Client: The target is a putative pre-16S rRNA nuclease from the Parcubacteria group: MRILGIDYGSKRIGLAISDEEGLLAFPYLTLETEQLKKERYNLLKEICKKESVEKIVIGLPISFSGKEEQQARDTRGFAQDLKEALNLPVEFENEVLTTELAKRHFKGMGYKHVKVKLDASAAAIILQSYLDKKR

The starting minibinder is: SIDGVFFKTAVMVADAYQGEPYDIDQLREYAKELKEAAKENEDDDNVKRRAEKYLKHVEEILAAQ

Folding the sequences together gives this model.
Amino acid sequence: MRILGIDYGSKRIGLAISDEEGLLAFPYLTLETEQLKKERYNLLKEICKKESVEKIVIGLPISFSGKEEQQARDTRGFAQDLKEALNLPVEFENEVLTTELAKRHFKGMGYKHVKVKLDASAAAIILQSYLDKKR
Amino acid sequence: SIDGVFFKTAVMVADAYQGEPYDIDQLREYAKELKEAAKENEDDDNVKRRAEKYLKHVEEILAAQ
Repeated sequence: MRILGIDYGSKRIGLAISDEEGLLAFPYLTLETEQLKKERYNLLKEICKKESVEKIVIGLPISFSGKEEQQARDTRGFAQDLKEALNLPVEFENEVLTTELAKRHFKGMGYKHVKVKLDASAAAIILQSYLDKKR
Repeated sequence: SIDGVFFKTAVMVADAYQGEPYDIDQLREYAKELKEAAKENEDDDNVKRRAEKYLKHVEEILAAQ
């Protein structure tokens, strides 16, 4: 079962993809949120078709303040929009400090443009956490 | 840490598959670390399977060089 992981943000959306067995998560792509919505999620539909995605997992930020409660509400709204647009199962995975964890791992890797890779890598951490619980 | 090795491997494998620049010598070092991780975690099926599956991807990329 191939599963797509999503790190939703108001400006950018990070994507990760599992292997066919649903064991490993890999960074896949970063999309611009507003552009994706303008195209009615067609690029995401094409990715799911191309990669034979059967399930979507979206990171849900754990709230410690009112700001994070709004982020959770925005994420749930996005998930509902995806469910309607893609007609695929959508599940949540609790998201704790995944961007900071990704940043720590990038230290010492010598990557240029780490900022561009952070969202897709955070999505991979979210997806891997989901996959590890299923085993 | 094993999670750090898995994360770094996943990123570099994705880069290689997408045609992005990557450090092939560092990828060879990850292959060594993954082999050791599989050996050291033989009794942990999840960790062992993940290490072996990452290693398969790494070896496929290295073989294409």

Consultant: All structures and binding effects discussed here are predictions, not measurements.

Client: What does Arg50Glu do? In binder helix 3, Arg50 lies against target Leu23, Leu24 and Gln128 and forms a salt bridge with Asp132.

Consultant: It is predicted to weaken binding greatly, and no reliable bound arrangement emerges. Glutamate probably repels target Asp132. The start remains the parent sequence, on which edits are made.

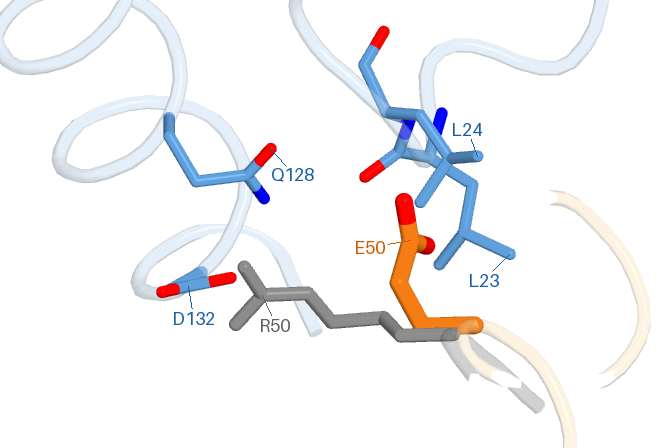
Arg50Glu overlaid on the parent pose, with the old side chain gray, the new one orange, and target Leu23, Leu24, Gln128 and Asp132 blue. Here and below, any dashes link polar atoms that lie close in one sampled model; a bond that most other predictions lack is treated as absent in the text.

Client: And Arg50Lys, at that same salt bridge?

Consultant: This is expected to enhance affinity and joins the parent sequence. Lysine keeps target Leu23, Leu24 and the Asp132 bridge but leaves Gln128, while binder Asp15 stops packing against target Tyr111. Positive charge seems to suit the site, though the contacts don't explain lysine's advantage.

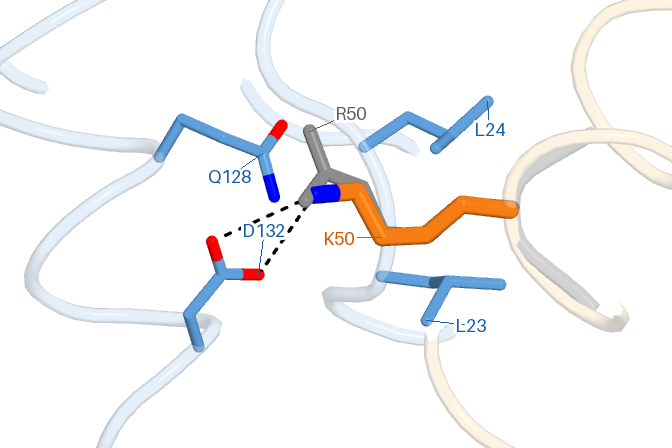
Arg50Lys beside target Leu23, Leu24, Gln128 and Asp132.

Client: What about Asn46Tyr? Asn46, in helix 3, only grazes target Leu23, Asp132 and Arg135.

Consultant: The design ranks higher, so the parent sequence now carries Asn46Tyr + Arg50Lys. Tyrosine rests against all three target residues and hydrogen-bonds to Asp132. Its long, hydroxyl-tipped side chain probably fills space that asparagine leaves open.

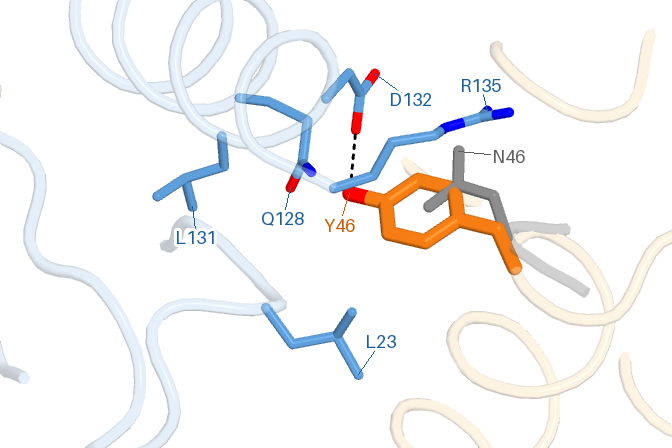
Asn46Tyr with target Leu23, Asp132 and Arg135.

Client: How does Lys50Glu fare in this background? Lys50 touches target Leu23 and Leu24 and pairs with Asp132.

Consultant: It is predicted to be very harmful, so Lys50 stays. Again there is no dependable complex, suggesting that binder Tyr46 cannot offset an acid facing target Asp132.

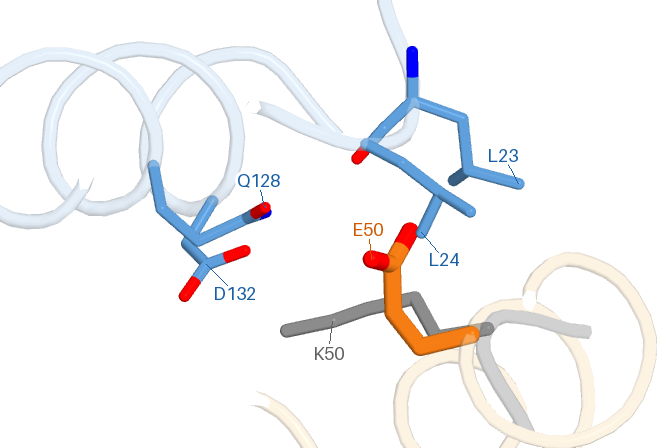
Lys50Glu overlaid on the parent pose, near target Leu23, Leu24 and Asp132.

Client: In helix 1, Lys8 leans on target Met109. What does Lys8Arg change?

Consultant: Predicted binding is about the same, and Lys8 stays. Arginine also meets target Met109, presumably because both side chains offer a similar hydrocarbon stem.

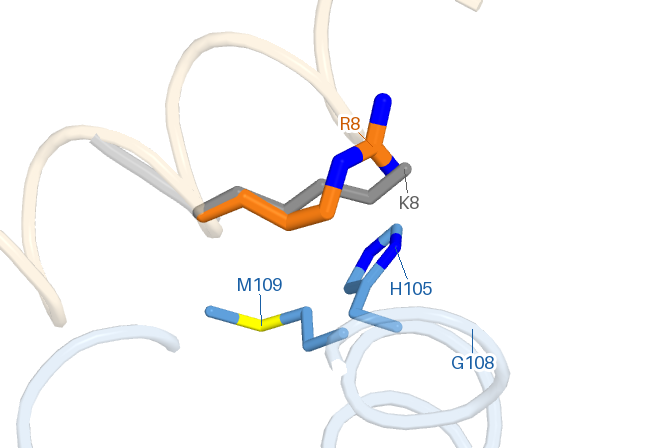
Lys8Arg near target His105, Gly108 and Met109.

Client: And Gly4Pro, where helix 1 just brushes target His105?

Consultant: The edit is predicted to be harmless, but is not adopted. Proline sits more fully against target His105, a contact that apparently adds little.

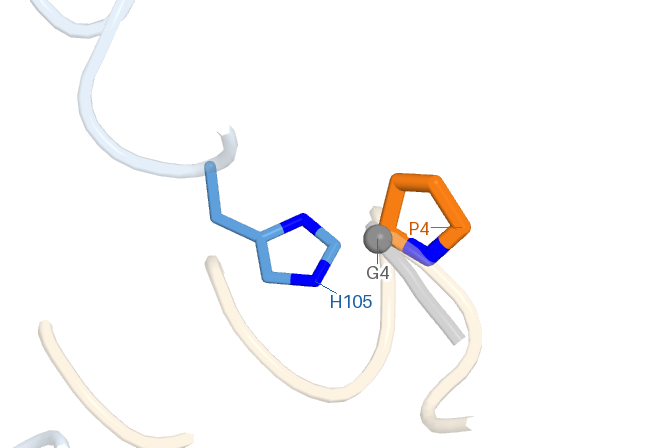
Gly4Pro beside target His105.

Client: His57 in helix 3 rests on target Phe26. What happens with His57Tyr?

Consultant: It ranks about level with the parent sequence, which stands. Tyrosine reaches target Leu24 as well as Phe26, and binder Lys53 gains a salt bridge to target Glu20. Extra contacts need not improve predicted affinity.

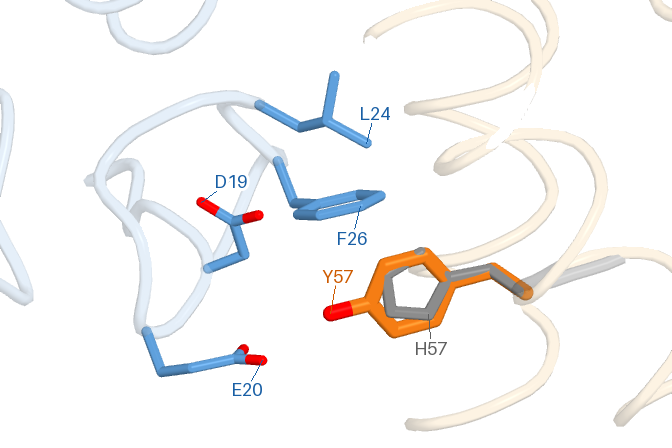
His57Tyr with target Asp19, Glu20, Leu24 and Phe26.

Client: What about Tyr54Phe? That helix 3 ring lies against target Leu24 and Phe26.

Consultant: Expected affinity hardly moves, and Tyr54 stays. Phenylalanine keeps both contacts, so the ring probably matters more than the hydroxyl.

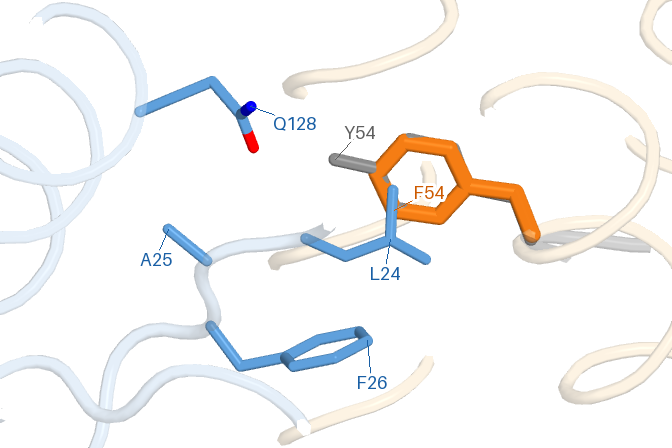
Tyr54Phe among target Leu24, Ala25, Phe26 and Gln128.

Client: The binder's own Glu20, in a loop, forms a salt bridge with target Lys117. How does Glu20Ala do?

Consultant: It is predicted to be neutral and is not carried forward. Alanine makes no steady target contact. The bridge seems dispensable, perhaps because binder Asp15 also pairs with that lysine.

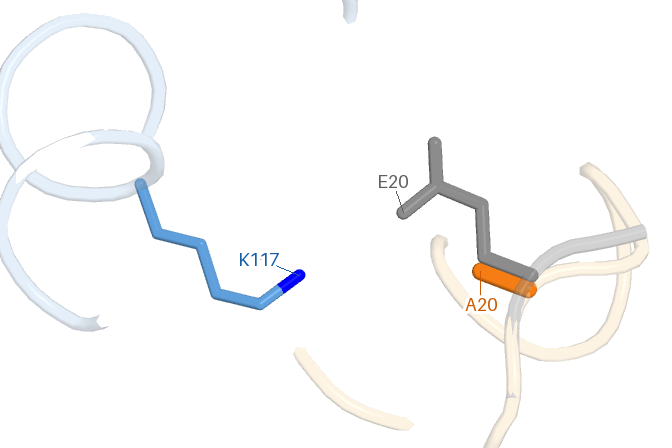
Binder Glu20Ala near target Lys117.

Client: And Ala14Phe, where helix 1 sits against target Pro27?

Consultant: That is expected to reduce affinity, so Ala14 stays. The ring touches target Pro27 and Tyr28, but binder Gln18 loses its hydrogen bond to the Tyr28 backbone, and binder His57 leaves target Phe26. The bulk probably nudges the binder out of position.

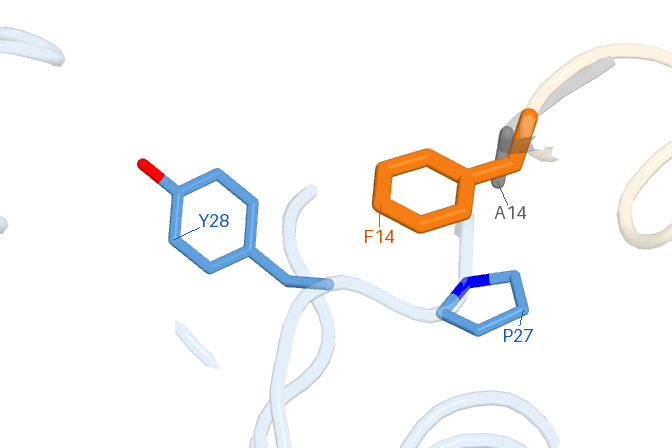
Ala14Phe beside target Pro27 and Tyr28.

Client: What does His57Leu do to the helix 3 contact with target Phe26?

Consultant: The ranking is essentially unchanged, and His57 stays. Leucine also lies on target Phe26. With histidine, tyrosine and leucine faring alike, this position appears not to need a ring.

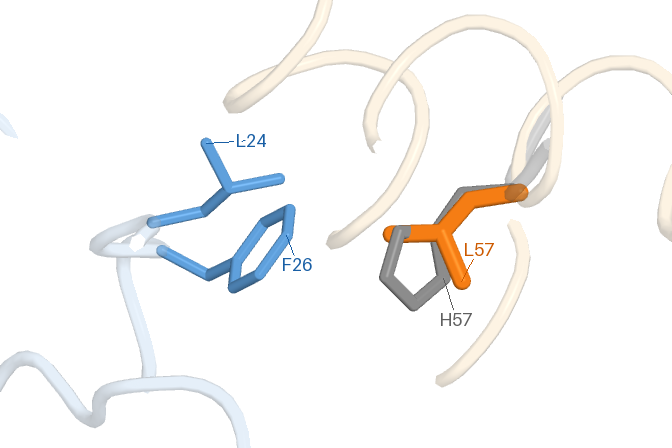
His57Leu with target Leu24 and Phe26.

Client: Asp15 in helix 1 hydrogen-bonds to target Tyr111 and pairs with Lys117. What about Asp15Phe?

Consultant: Binding is predicted to weaken sharply, so Asp15 stays. Phenylalanine touches target Lys117 but makes neither polar interaction, and binder Val11 loses contact with target Tyr111. This patch likely favors a charged hydrogen-bond acceptor over hydrophobic bulk.

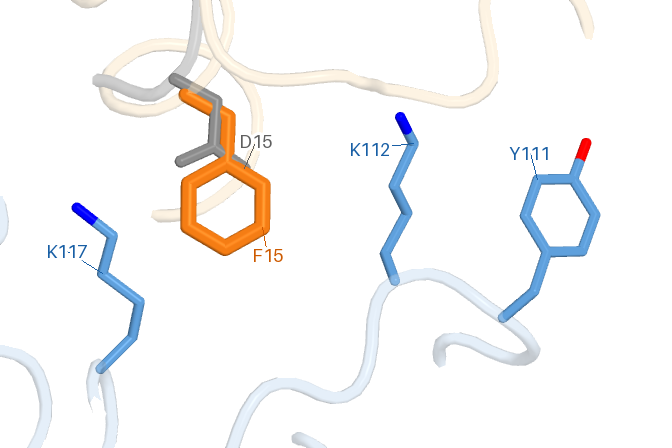
Asp15Phe near target Tyr111, Lys112 and Lys117.

Client: And Met12Ile? Met12, in helix 1, scarcely reaches target Tyr111.

Consultant: No real change in affinity is expected, and Met12 stays. Isoleucine meets target Met109, whose backbone gains a hydrogen bond from binder Gln26. These additions seem to count for little.

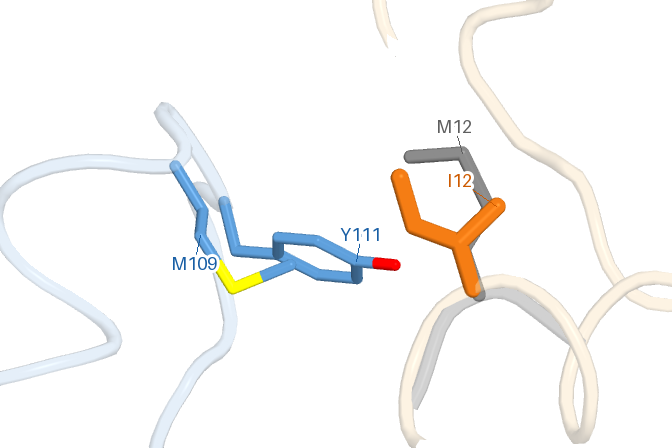
Met12Ile with target Met109 and Tyr111.

Client: Gln18 in helix 1 hydrogen-bonds to the backbone of target Tyr28. How does Gln18Asn compare?

Consultant: It is predicted to be harmless, though Gln18 stays. The shorter amide only skims target Tyr28, suggesting that this hydrogen bond contributes little by itself.

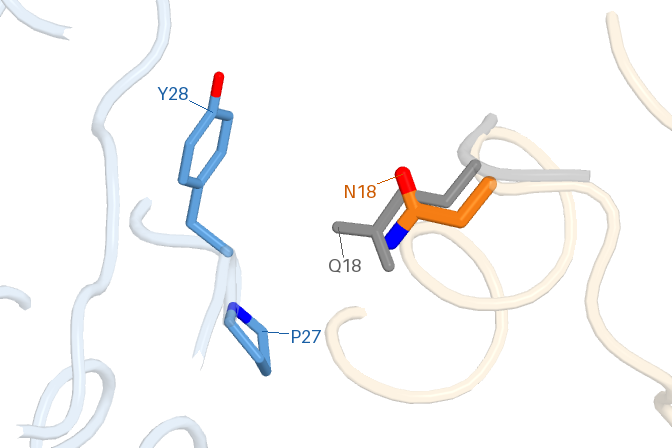
Gln18Asn beside target Pro27 and Tyr28.

Client: What about Ala10Tyr, where helix 1 meets target Phe26?

Consultant: The design ranks far lower, and Ala10 stays. No trustworthy placement of the binder emerges. Alanine probably allows a close approach that leaves no room for tyrosine.

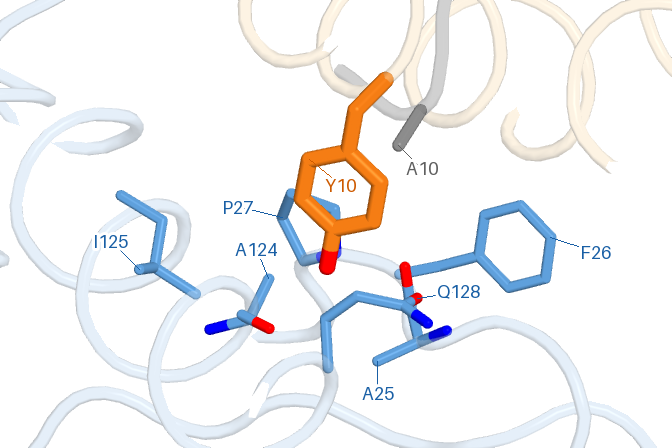
Ala10Tyr overlaid on the parent pose, near target Phe26, Pro27, Ile125 and Gln128.

Client: Tyr46 in helix 3 contacts target Leu23, Asp132 and Arg135, with a hydrogen bond to Asp132. What does Tyr46Thr do?

Consultant: It is predicted to weaken binding and is dropped. Threonine merely grazes target Arg135, and is probably too short to span the patch.

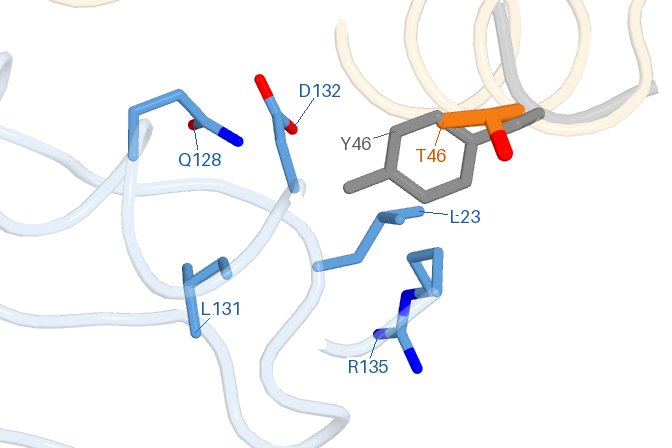
Tyr46Thr with target Leu23, Asp132 and Arg135.

Client: And Tyr46Val, starting from those same contacts?

Consultant: This is expected to reduce affinity greatly, so Tyr46 stays. Valine keeps only target Arg135, and binder Lys53 loses its bridge to target Asp19. Short reach again seems responsible, and lacking a polar group may make valine a poorer fit than threonine among these charges.

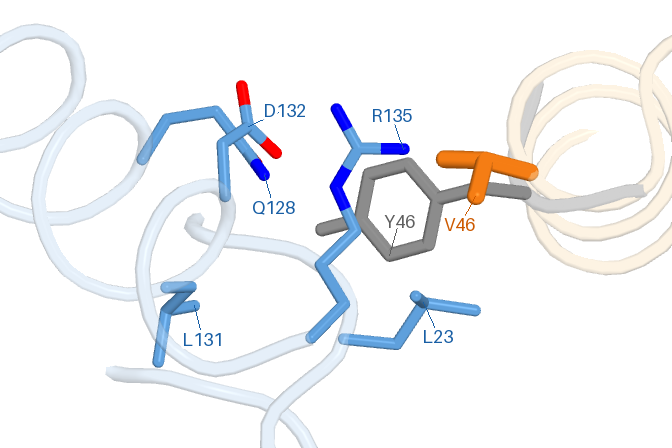
Tyr46Val with target Leu23, Asp132 and Arg135.

Client: Lys53 in helix 3 pairs with target Asp19 and Glu21 and lies across Leu23 and Leu24. What about Lys53Ala?

Consultant: It ranks about the same as the parent sequence, which is kept. Alanine retains only target Leu24. The salt bridges may be exposed to water and so offer little net benefit.

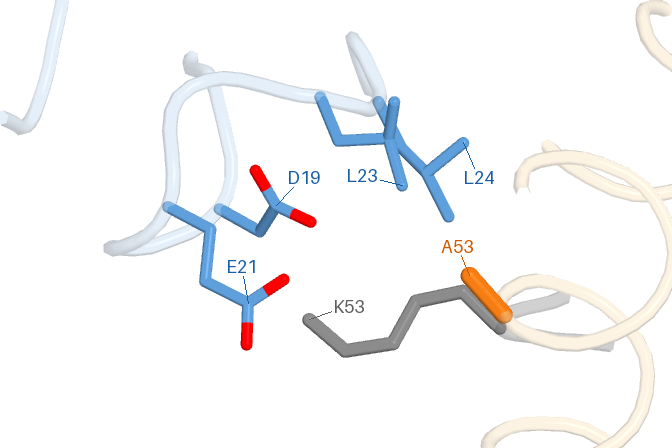
Lys53Ala near target Asp19, Glu21, Leu23 and Leu24.

Client: Which design is best overall?

Consultant: Asn46Tyr + Arg50Lys ranks far higher than the start and has a confidently predicted interface: SIDGVFFKTAVMVADAYQGEPYDIDQLREYAKELKEAAKENEDDDYVKRKAEKYLKHVEEILAAQ

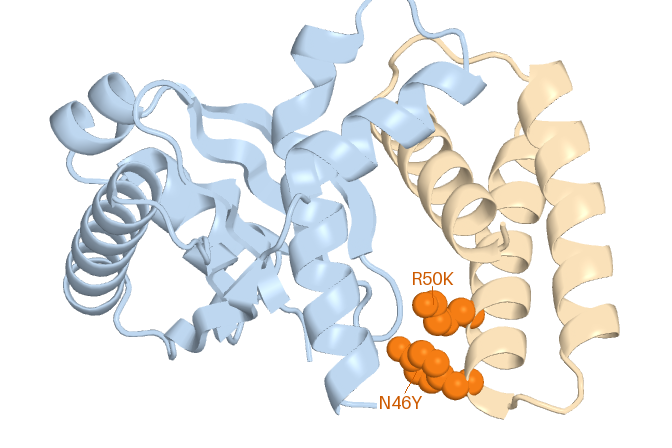
The whole complex, with the target pale blue, the binder pale orange, and binder Tyr46 and Lys50 as orange spheres.

Client: What does this target want from a binder?

Consultant: On binder helix 3, the predictions favor a positive charge at 50 facing target Asp132, preferably lysine, and tyrosine at 46 reaching target Leu23, Asp132 and Arg135. On helix 1, they favor small side chains at 10 and 14 against target Phe26 and Pro27, and aspartate at 15 for target Tyr111 and Lys117.

Hydrophobic packing completes the modelled interface. Binder Phe7 nestles among target Ala102, His105, Phe106, Ser121 and Ile125, and binder Val11 meets target Phe106, Met109 and Tyr111, although no edit tests either position. At binder 54, tyrosine or phenylalanine covers target Leu24 and Phe26. Binder positions 4, 8, 12, 18, 20, 53 and 57 tolerate the individual edits tried, without gain.

The predictions argue against an acid at 50, short branched side chains at 46, and bulky rings at 10, 14 or 15.